A nanobody against a STAS-like domain-containing protein: mutations at the interface

The target is a STAS-like domain-containing protein from Alteromonadales.

Target sequence: MSEGIMEYKINLAKDFSEFPFGRYKDTDGEFTGEAFREDHLRPILIKIKSEDTLLIDLADVAIGIGSSFLNESFAGAVKKGYIDKESFLKILKIKCDDDLYEKEIKEYIIDATMNKNARS

Starting nanobody, numbered sequentially from its first residue: EVQLLESGGGLVQPGGSLRLSCAASGRIGSILLLAWFRQAPGKERELVSEISSRGNINYADSVKGRFTISRDNSKNTLYLQMNSLKPEDTAVYYCNAIMLHGTITNNYWGQGTLVTVSS

Co-folded model of the target and the binder:
Amino acid sequence: MSEGIMEYKINLAKDFSEFPFGRYKDTDGEFTGEAFREDHLRPILIKIKSEDTLLIDLADVAIGIGSSFLNESFAGAVKKGYIDKESFLKILKIKCDDDLYEKEIKEYIIDATMNKNARS
Amino acid sequence: EVQLLESGGGLVQPGGSLRLSCAASGRIGSILLLAWFRQAPGKERELVSEISSRGNINYADSVKGRFTISRDNSKNTLYLQMNSLKPEDTAVYYCNAIMLHGTITNNYWGQGTLVTVSS
């Protein structure tokens, strides 16, 4: 079968950490949003095509995933220029036991390119 | 299933004003982003302004200070107030919405409304 469509998958707990926490490697430990972005997201995002998908499975994470982690990893990928927000929203799927993370992650991606000072 | 309907376009002289409206109807999901794009003849479609579900706003440099995006939270309606219009603002203006339906993100476009700025 040769269709050229890729379905990338990352299980956050199994492939990275059951205890993802914090934003930056140098201040927050080993399994941070920066680490996840650079080590797991970036290698996929710089080669992913518009017809491909990336599934992030958040089941099995032993603790709640904080906003700093999600922002630095997912929104950080847009800020670093690894993928634009419209492409990311198209290819990204989130699997979790509740629907809370899907909306939260996609809102952070949207806001990654927003001018915070333009709010008024 | 979701329909975006623009209105408010027309012919206006330089220096004039127009207010565009975009009404969303149908099975409205969770709105993540609302935006106005425009496409002038022979040019690529370009972002004019956008407003996120969290209230963050962007404007293209060419319209900053002259155009104002807003939304009516109760009516699923997006607005664009266009002041100090110039001939280079002539374009078809498109309403755009990004909505989350469960785990699926969909991108919706209106049919467009023509704005002509001419003497």
């Amino acid at each position: 079968m040769s269709e050229g469509i890729m379905e990338y998958k990352i299980n956050l707990a199994k492939d990275f950490s059951e205890f993802p926490f914090g934003r930056y490697k140098d201040t927050d430990g080993e399994f941070t949003g920066e680490a996840f972005r650079e080590d797991h997201l970036r290698p996929i995002l710089i080669k992913i095509k518009s017809e491909d998908t990336l599934l992030i499975d958040l089941a099995d994470v032993a603790i709640g995933i904080g906003s700093s982690f999600l922002n630095e990893s997912f929104a950080g990928a847009v800020k670093k220029g690894y993928i634009d927000k419209e492409s990311f929203l198209k290819i990204l799927k989130i699997k979790c036991d509740d629907d809370l993370y899907e909306k939260e992650i996609k809102e952070y991606i949207i806001d990654a390119t927003m001018n915070k000072n333009a709010r008024s | 299933e979701v329909q975006l309907l623009e209105s408010g376009g027309g012919l206006v002289q330089p220096g004039g004003s127009l207010r565009l409206s975009c009404a969303a109807s149908g099975r409205i999901g969770s709105i993540l982003l609302l935006a106005w794009f425009r496409q002038a003849p022979g040019k690529e479609r370009e972002l004019v302004s956008e407003i996120s579900s969290r209230g963050n706003i962007n404007y293209a440099d060419s319209v900053k200070g002259r155009f104002t995006i807003s939304r009516d939270n109760s009516k699923n309606t997006l607005y664009l107030q266009m002041n100090s219009l110039k001939p280079e603002d002539t374009a078809v203006y498109y309403c755009n919405a990004i909505m989350l339906h469960g785990t699926i993100t969909n991108n919706y476009w209106g049919q467009g409304t023509l704005v002509t700025v001419s003497s």

Every structure and every effect described here was computed by a structure prediction model; no binding was measured.

The first design combines R54K + N56Y, both in CDR2 of the nanobody. In the starting model, R54 packs against E107, Y108 and D111 of the target and forms a salt bridge with D111. N56 hydrogen-bonds to D111 and rests on M114. The pair outperforms the start in silico and becomes the current lead. K54 keeps the salt bridge but now packs only on E107, while Y56 spreads over D111, M114, K116 and R119. The broad aromatic ring of Y56 probably suits this patch, where M114 offers a greasy surface, but the two mutations were not separated, so neither can be given the credit.

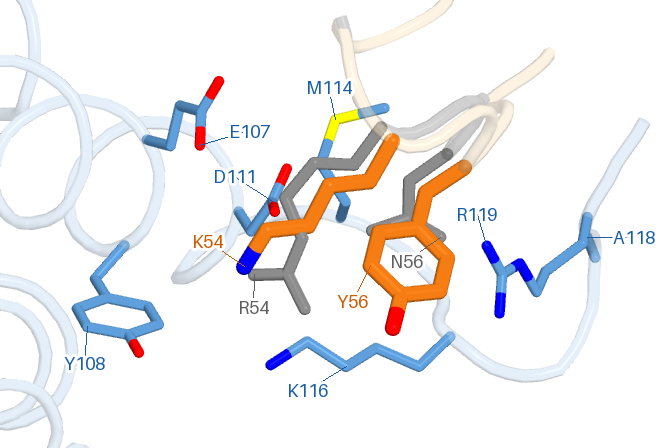
R54K and N56Y near target residues E107, Y108, D111, M114, K116, A118 and R119, with the old side chains in gray, the new ones in orange and the target in blue. Throughout, dashed lines are the polar contacts of just the one model drawn; the text follows the consensus of the predictions, so the two can differ.

The second design makes one change in CDR1, S30F. S30 sits at the edge of the interface, in only slight contact with the target's K103. The larger side chain comes out ahead in the prediction, and S30F is carried forward. F30 packs on both K103 and E107, and its neighbor L32 gains contacts with K106 and E107. The salt bridge between K54 and D111 is no longer seen, yet the design still improves. A likely reason is that a large aromatic side chain covers the carbon chains of these target residues, which a small serine cannot do.

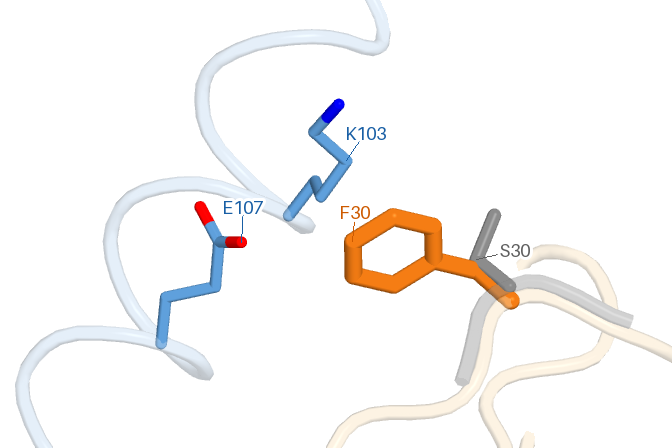
S30F beside target residues K103 and E107.

The third design brings four mutations, K54R + T103H + T105V + N107T. In the current lead, K54 packs on E107, and its backbone hydrogen-bonds to R119. In CDR3, T103 packs on E102 and makes a backbone hydrogen bond to K106, T105 packs on L89 and hydrogen-bonds to K106, and N107 has no steady contact with the target. The predicted effect is positive, and all four mutations are kept. R54 regains its packing on E107 and Y108 and its salt bridge with D111, although it also lies near the like-charged K116. H103 hydrogen-bonds to E102 while still packing on it, and V105 packs on L89 and K106. T107 remains without a steady contact. The restored pairing of arginine with an acidic residue may contribute, but the four changes cannot be told apart.

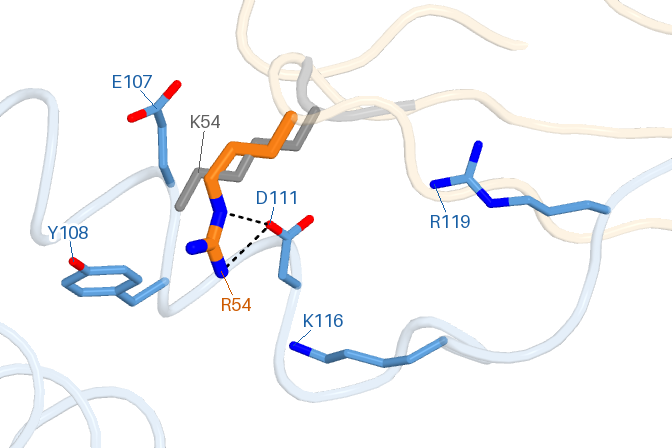
K54R near target residues E107, Y108, D111, K116 and R119.

The fourth design is S53G + I57F, again in CDR2. S53 hydrogen-bonds to the target's E107, and I57 lies at the rim, just grazing M114, N115 and A118. The prediction sees practically no difference, so the current lead stays in place. G53, with no side chain to offer, loses the bond to E107. F57 packs on A118, R119 and S120, and its backbone pairs with that of A118. The gain at one position may offset the loss at the other, though the pair does not prove it.

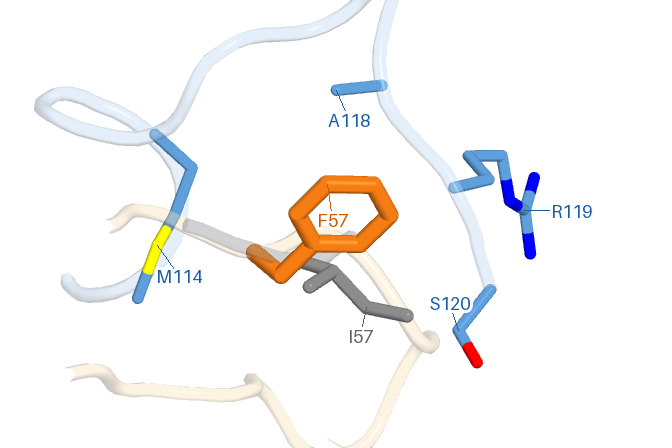
I57F near target residues M114, A118, R119 and S120.

The fifth design tests V105F alone. V105, in CDR3, packs on L89 and K106 of the target. The phenylalanine version is expected to be a far weaker binder, and valine is retained. F105 still packs on L89 but loses K106. Both side chains are hydrophobic, so size is the likelier problem: the space that holds valine may be too tight for an aromatic ring.

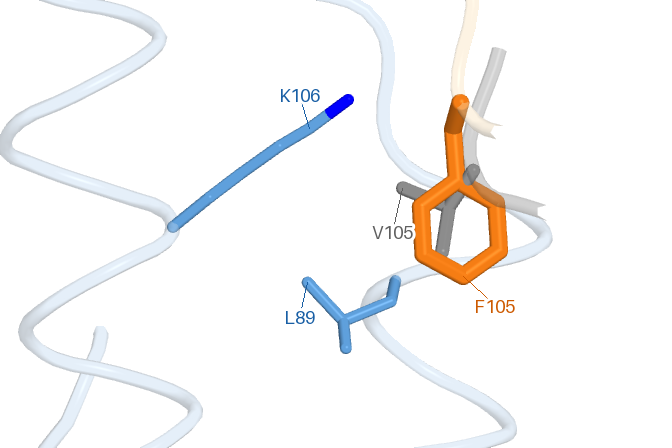
V105F near target residues L89 and K106.

The sixth design changes four positions at once, F30Y + I57T + H103R + V105L. In the current lead, F30 packs on K103 and E107, I57 grazes the target's C-terminal segment, H103 hydrogen-bonds to and packs on E102, and V105 packs on L89 and K106. The combination underperforms badly in silico and is not carried forward. Y30 keeps its packing and adds a hydrogen bond to E107. T57 gains a backbone pairing with N115. R103 still packs on E102 but now hydrogen-bonds to the backbone of the target's C96 and D98, and L105 touches L89 without K106. Elsewhere, N58 loses its contacts with M114 and N115. The losses around N58 and K106 may matter, but no single mutation can be blamed.

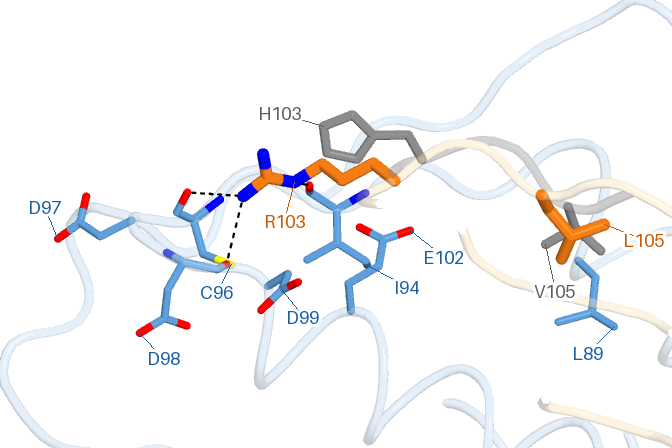
H103R and V105L near target residues L89, I94, C96, D97, D98, D99 and E102.

The seventh design is S53P. The serine it replaces makes the hydrogen bond to E107. The predicted effect is strongly negative, and S53 stays. P53 has only a faint contact with E107, and L32 loses its own contact with that residue. The missing hydrogen bond is a poor explanation by itself, because G53 also lacked it, in company with I57F, at no net predicted cost. Proline's rigid ring, which restricts the backbone, is a more plausible cause.

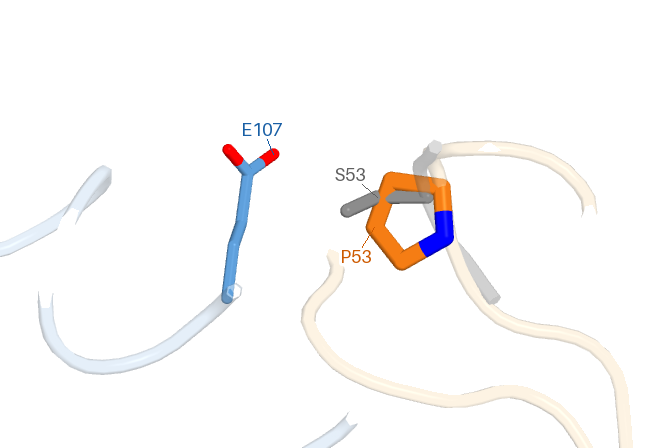
S53P beside target residue E107.

The eighth design combines F30S + S53N + I57V + Y59T. F30 packs on K103 and E107, S53 hydrogen-bonds to E107, I57 grazes the rim, and Y59 has no steady contact with the target. This design falls far behind the current lead in the prediction, which therefore stands. S30 returns to a slight touch on K103, and L32 loses E107. N53 keeps the hydrogen bond to E107, V57 pairs through its backbone with N115, and T59 contacts nothing steadily, while N58 loses its bond to the backbone of N115. Losing the aromatic surface at position 30 fits the result, since gaining it was favorable earlier, but the other three changes could also contribute.

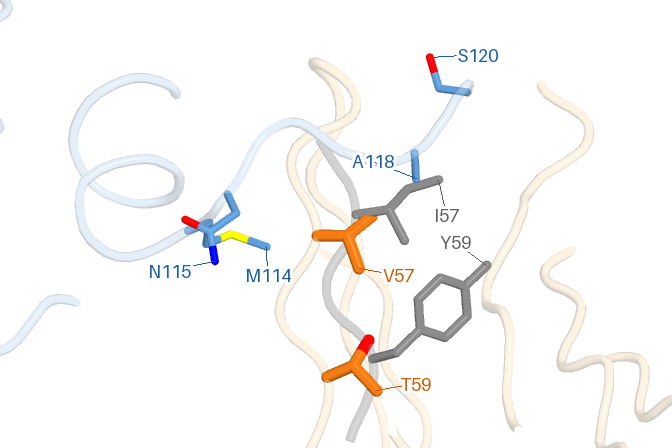
I57V and Y59T near target residues M114, N115, A118 and S120.

The ninth design is E50K, a reversal of charge in CDR2. E50 packs on M114 in the current lead. The lysine version is expected to be a much weaker binder and is set aside. K50 lies close to the target's K85, the whole pose shifts, Y56 loses M114 and K116, and N58 loses M114. Repulsion between two positive charges is the likely reason.

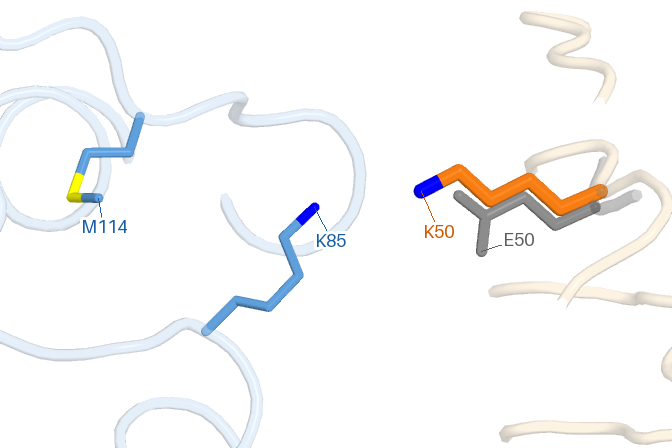
E50K near target residues K85 and M114.

The tenth design returns to CDR1 with F30D. Here an aromatic side chain resting on K103 and E107 gives way to a small acidic one. The mutant comes out behind in the prediction, by a clear margin though not among the largest, and F30 is kept. D30 does form a salt bridge with K103 and packs on it, but both D30 and L32 are without contact to E107. The new ion pair apparently does not make up for the lost hydrophobic surface, and a negative charge is a poor neighbor for the acidic E107.

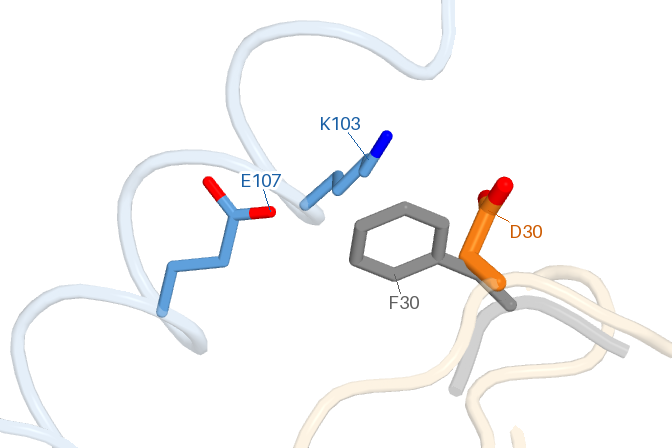
F30D beside target residues K103 and E107.

The eleventh design is I57L, a swap between two hydrophobic side chains of equal size but different branching. I57 only grazes M114, N115 and A118. The predicted strength is essentially unchanged, and the current lead remains. L57 packs on A118, R119 and S120, and its backbone pairs with that of A118. The contacts do not explain why this brings no benefit; perhaps contacts at this rim are simply worth little.

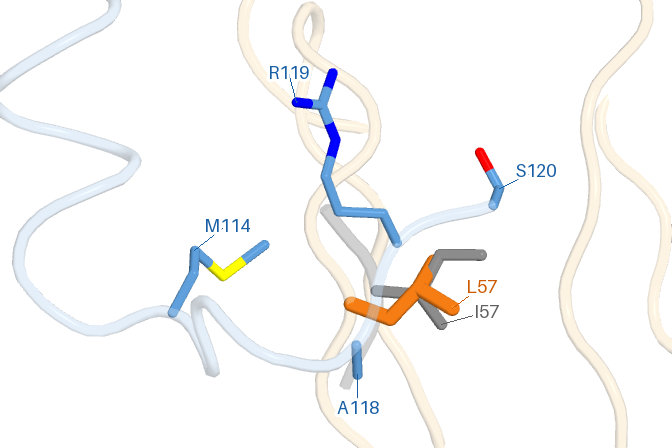
I57L near target residues M114, A118, R119 and S120.

The twelfth design is R54V. R54 packs on E107 and Y108 and holds the salt bridge with D111, with K116 close by. Valine underperforms by a wide margin in silico, so arginine stays. V54 keeps none of those side-chain contacts and has only a backbone hydrogen bond to R119, and L100 in CDR3 loses K103. A short, uncharged side chain cannot pair with the acidic D111, which probably accounts for much of the loss.

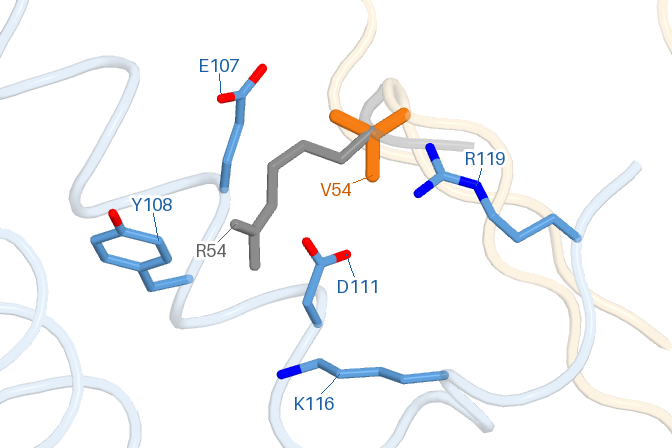
R54V near target residues E107, Y108, D111, K116 and R119.

The thirteenth design pairs S52R + Y59H. S52 hydrogen-bonds to D111, while Y59 makes no steady contact. The predicted effect is heavily negative, and neither mutation is adopted. R52 packs on D111 and hydrogen-bonds to its backbone, but it also sits near K85. The pose shifts, and E50 and Y56 lose M114 while S53 loses its bond to E107. H59 still touches nothing steadily. A long, positively charged side chain near K85 seems unsuited to this spot, although Y59H is not ruled out as a contributor.

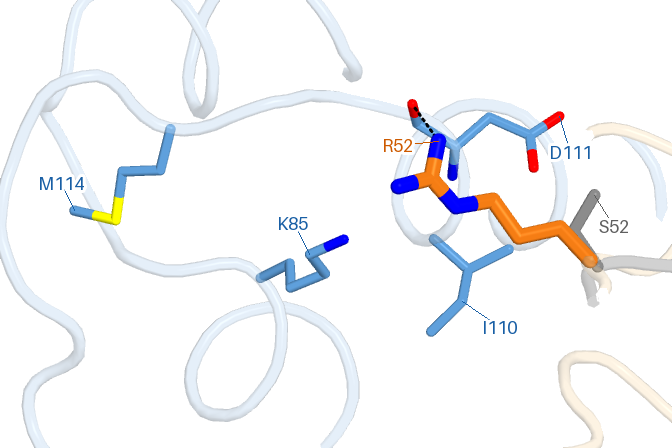
S52R near target residues K85, I110, D111 and M114.

The fourteenth design combines R54N + N58Y + H103Y + T107Y. R54 holds D111 and packs on E107 and Y108, N58 packs on M114 and hydrogen-bonds to the backbone of N115, H103 engages E102, and T107 is idle. The set is expected to bind far more weakly than the current lead, which is unchanged. N54 keeps only a hydrogen bond to D111, and Y58 packs on K116 instead of its former partners. Y103 leaves E102 for K93, with a backbone hydrogen bond to K106, and Y107 brushes E86 and L89. Several established contacts vanish together, so the loss cannot be assigned to one of them.

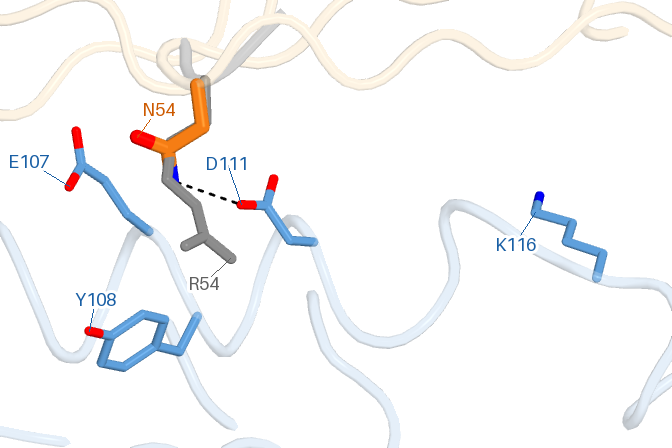
R54N near target residues E107, Y108, D111 and K116.

The fifteenth design is L32W + H103M. L32 sits in the middle of the CDR1 contact, packing on K106, E107 and I110, and H103 engages E102. The pair comes out far behind in the prediction, and both original residues are retained. The model does not settle on a trustworthy arrangement for this complex, so the new contacts cannot be read. Tryptophan may be too bulky for the place leucine fills, but that remains a guess.

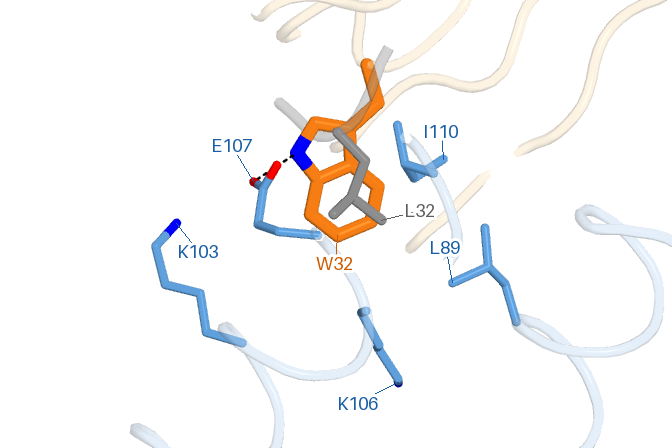
L32W near target residues L89, K103, K106, E107 and I110.

The sixteenth design is E50F + I98H. E50 packs on M114, and I98, in CDR3, lightly touches I110. This double mutant is much weaker by prediction, and the current lead holds. F50 packs on D111 and M114, and H98 packs on I110, yet the pose shifts. L33 and F37 of the nanobody move onto M114, while L32 gives up K106 and E107 for K103, and F30 loses E107. The added hydrophobic bulk at position 50 may disturb the fit, but I98H could share the responsibility.

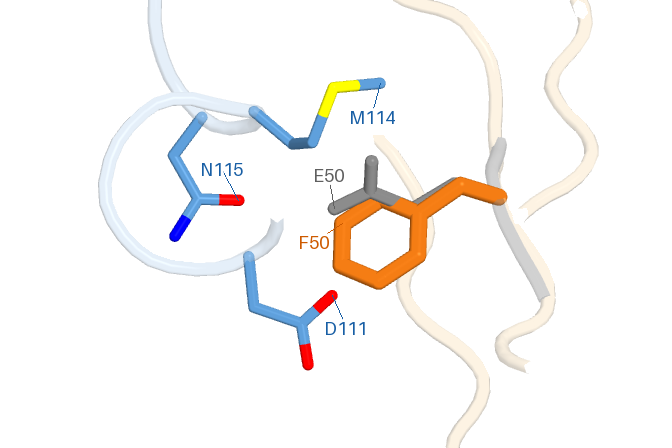
E50F near target residues D111, M114 and N115, with the old binder laid onto the new pose.

The seventeenth design joins F30Y + Y56N + I57T + H103R. F30 packs on K103 and E107, Y56 on D111, M114 and K116, I57 grazes the rim, and H103 engages E102. The combination is far inferior in silico and is not adopted. Y30 adds a hydrogen bond to E107, and N56 hydrogen-bonds to D111 while packing on D111, M114, N115 and K116. T57 pairs through its backbone with N115, and R103 packs on E102 and hydrogen-bonds to the backbone of I94 and C96. L32 loses E107, and N58 loses its bond to N115. These modest losses do not clearly explain so large a drop.

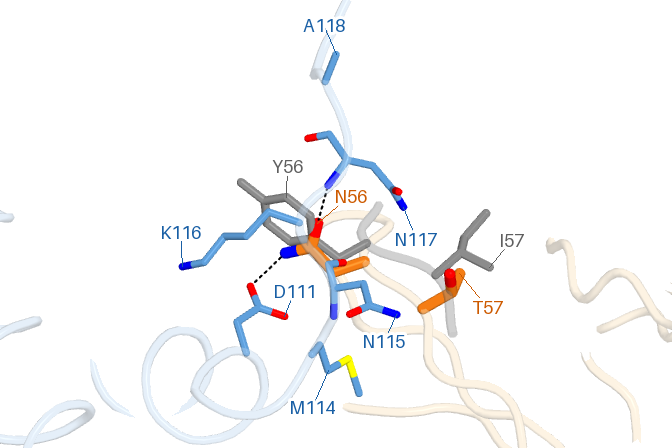
Y56N and I57T near target residues D111, M114, N115, K116, N117 and A118.

The best design overall is therefore the third, which is predicted to be far better than the start. It carries S30F, N56Y, T103H, T105V and N107T, with R54 restored to the starting residue.

Final nanobody: EVQLLESGGGLVQPGGSLRLSCAASGRIGFILLLAWFRQAPGKERELVSEISSRGYINYADSVKGRFTISRDNSKNTLYLQMNSLKPEDTAVYYCNAIMLHGHIVNTYWGQGTLVTVSS

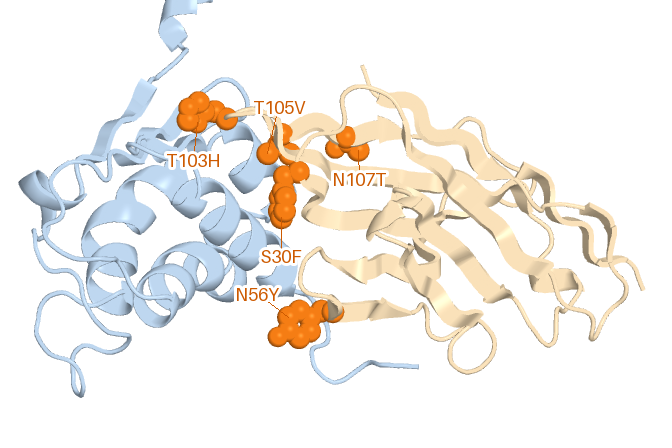
The whole final complex, with the target in pale blue, the binder in pale orange and the side chains that differ from the start as orange spheres.

What the predictions favor on this target is a nanobody that combines hydrophobic cover with a few well-placed polar and charged contacts. At position 30, phenylalanine over K103 and E107 is preferred to serine and to aspartate, each compared singly. At position 54, arginine facing D111 is clearly preferred to valine; lysine and asparagine were tried only alongside other changes. Position 50 should not carry a positive charge near K85, and keeping glutamate is the safer choice. Position 53 suits a small residue such as serine, and proline should be avoided; glycine was tolerated together with I57F. Position 105 wants a compact hydrophobic side chain against L89 and K106, since phenylalanine is strongly disfavored. Position 57 is forgiving, at least of leucine.

Other lessons are less certain because the mutations came in groups. Tyrosine at 56, against M114 and K116, and histidine at 103, against E102, belong to the best design, and the combinations that replaced them fared badly. Keeping serine at 52, leucine at 32 and asparagine at 58 is likewise prudent rather than proven. The general warning is to avoid extra positive charge near K85 and oversized side chains where a small one already fits, and to remember that new contacts in a model do not guarantee a better predicted binder.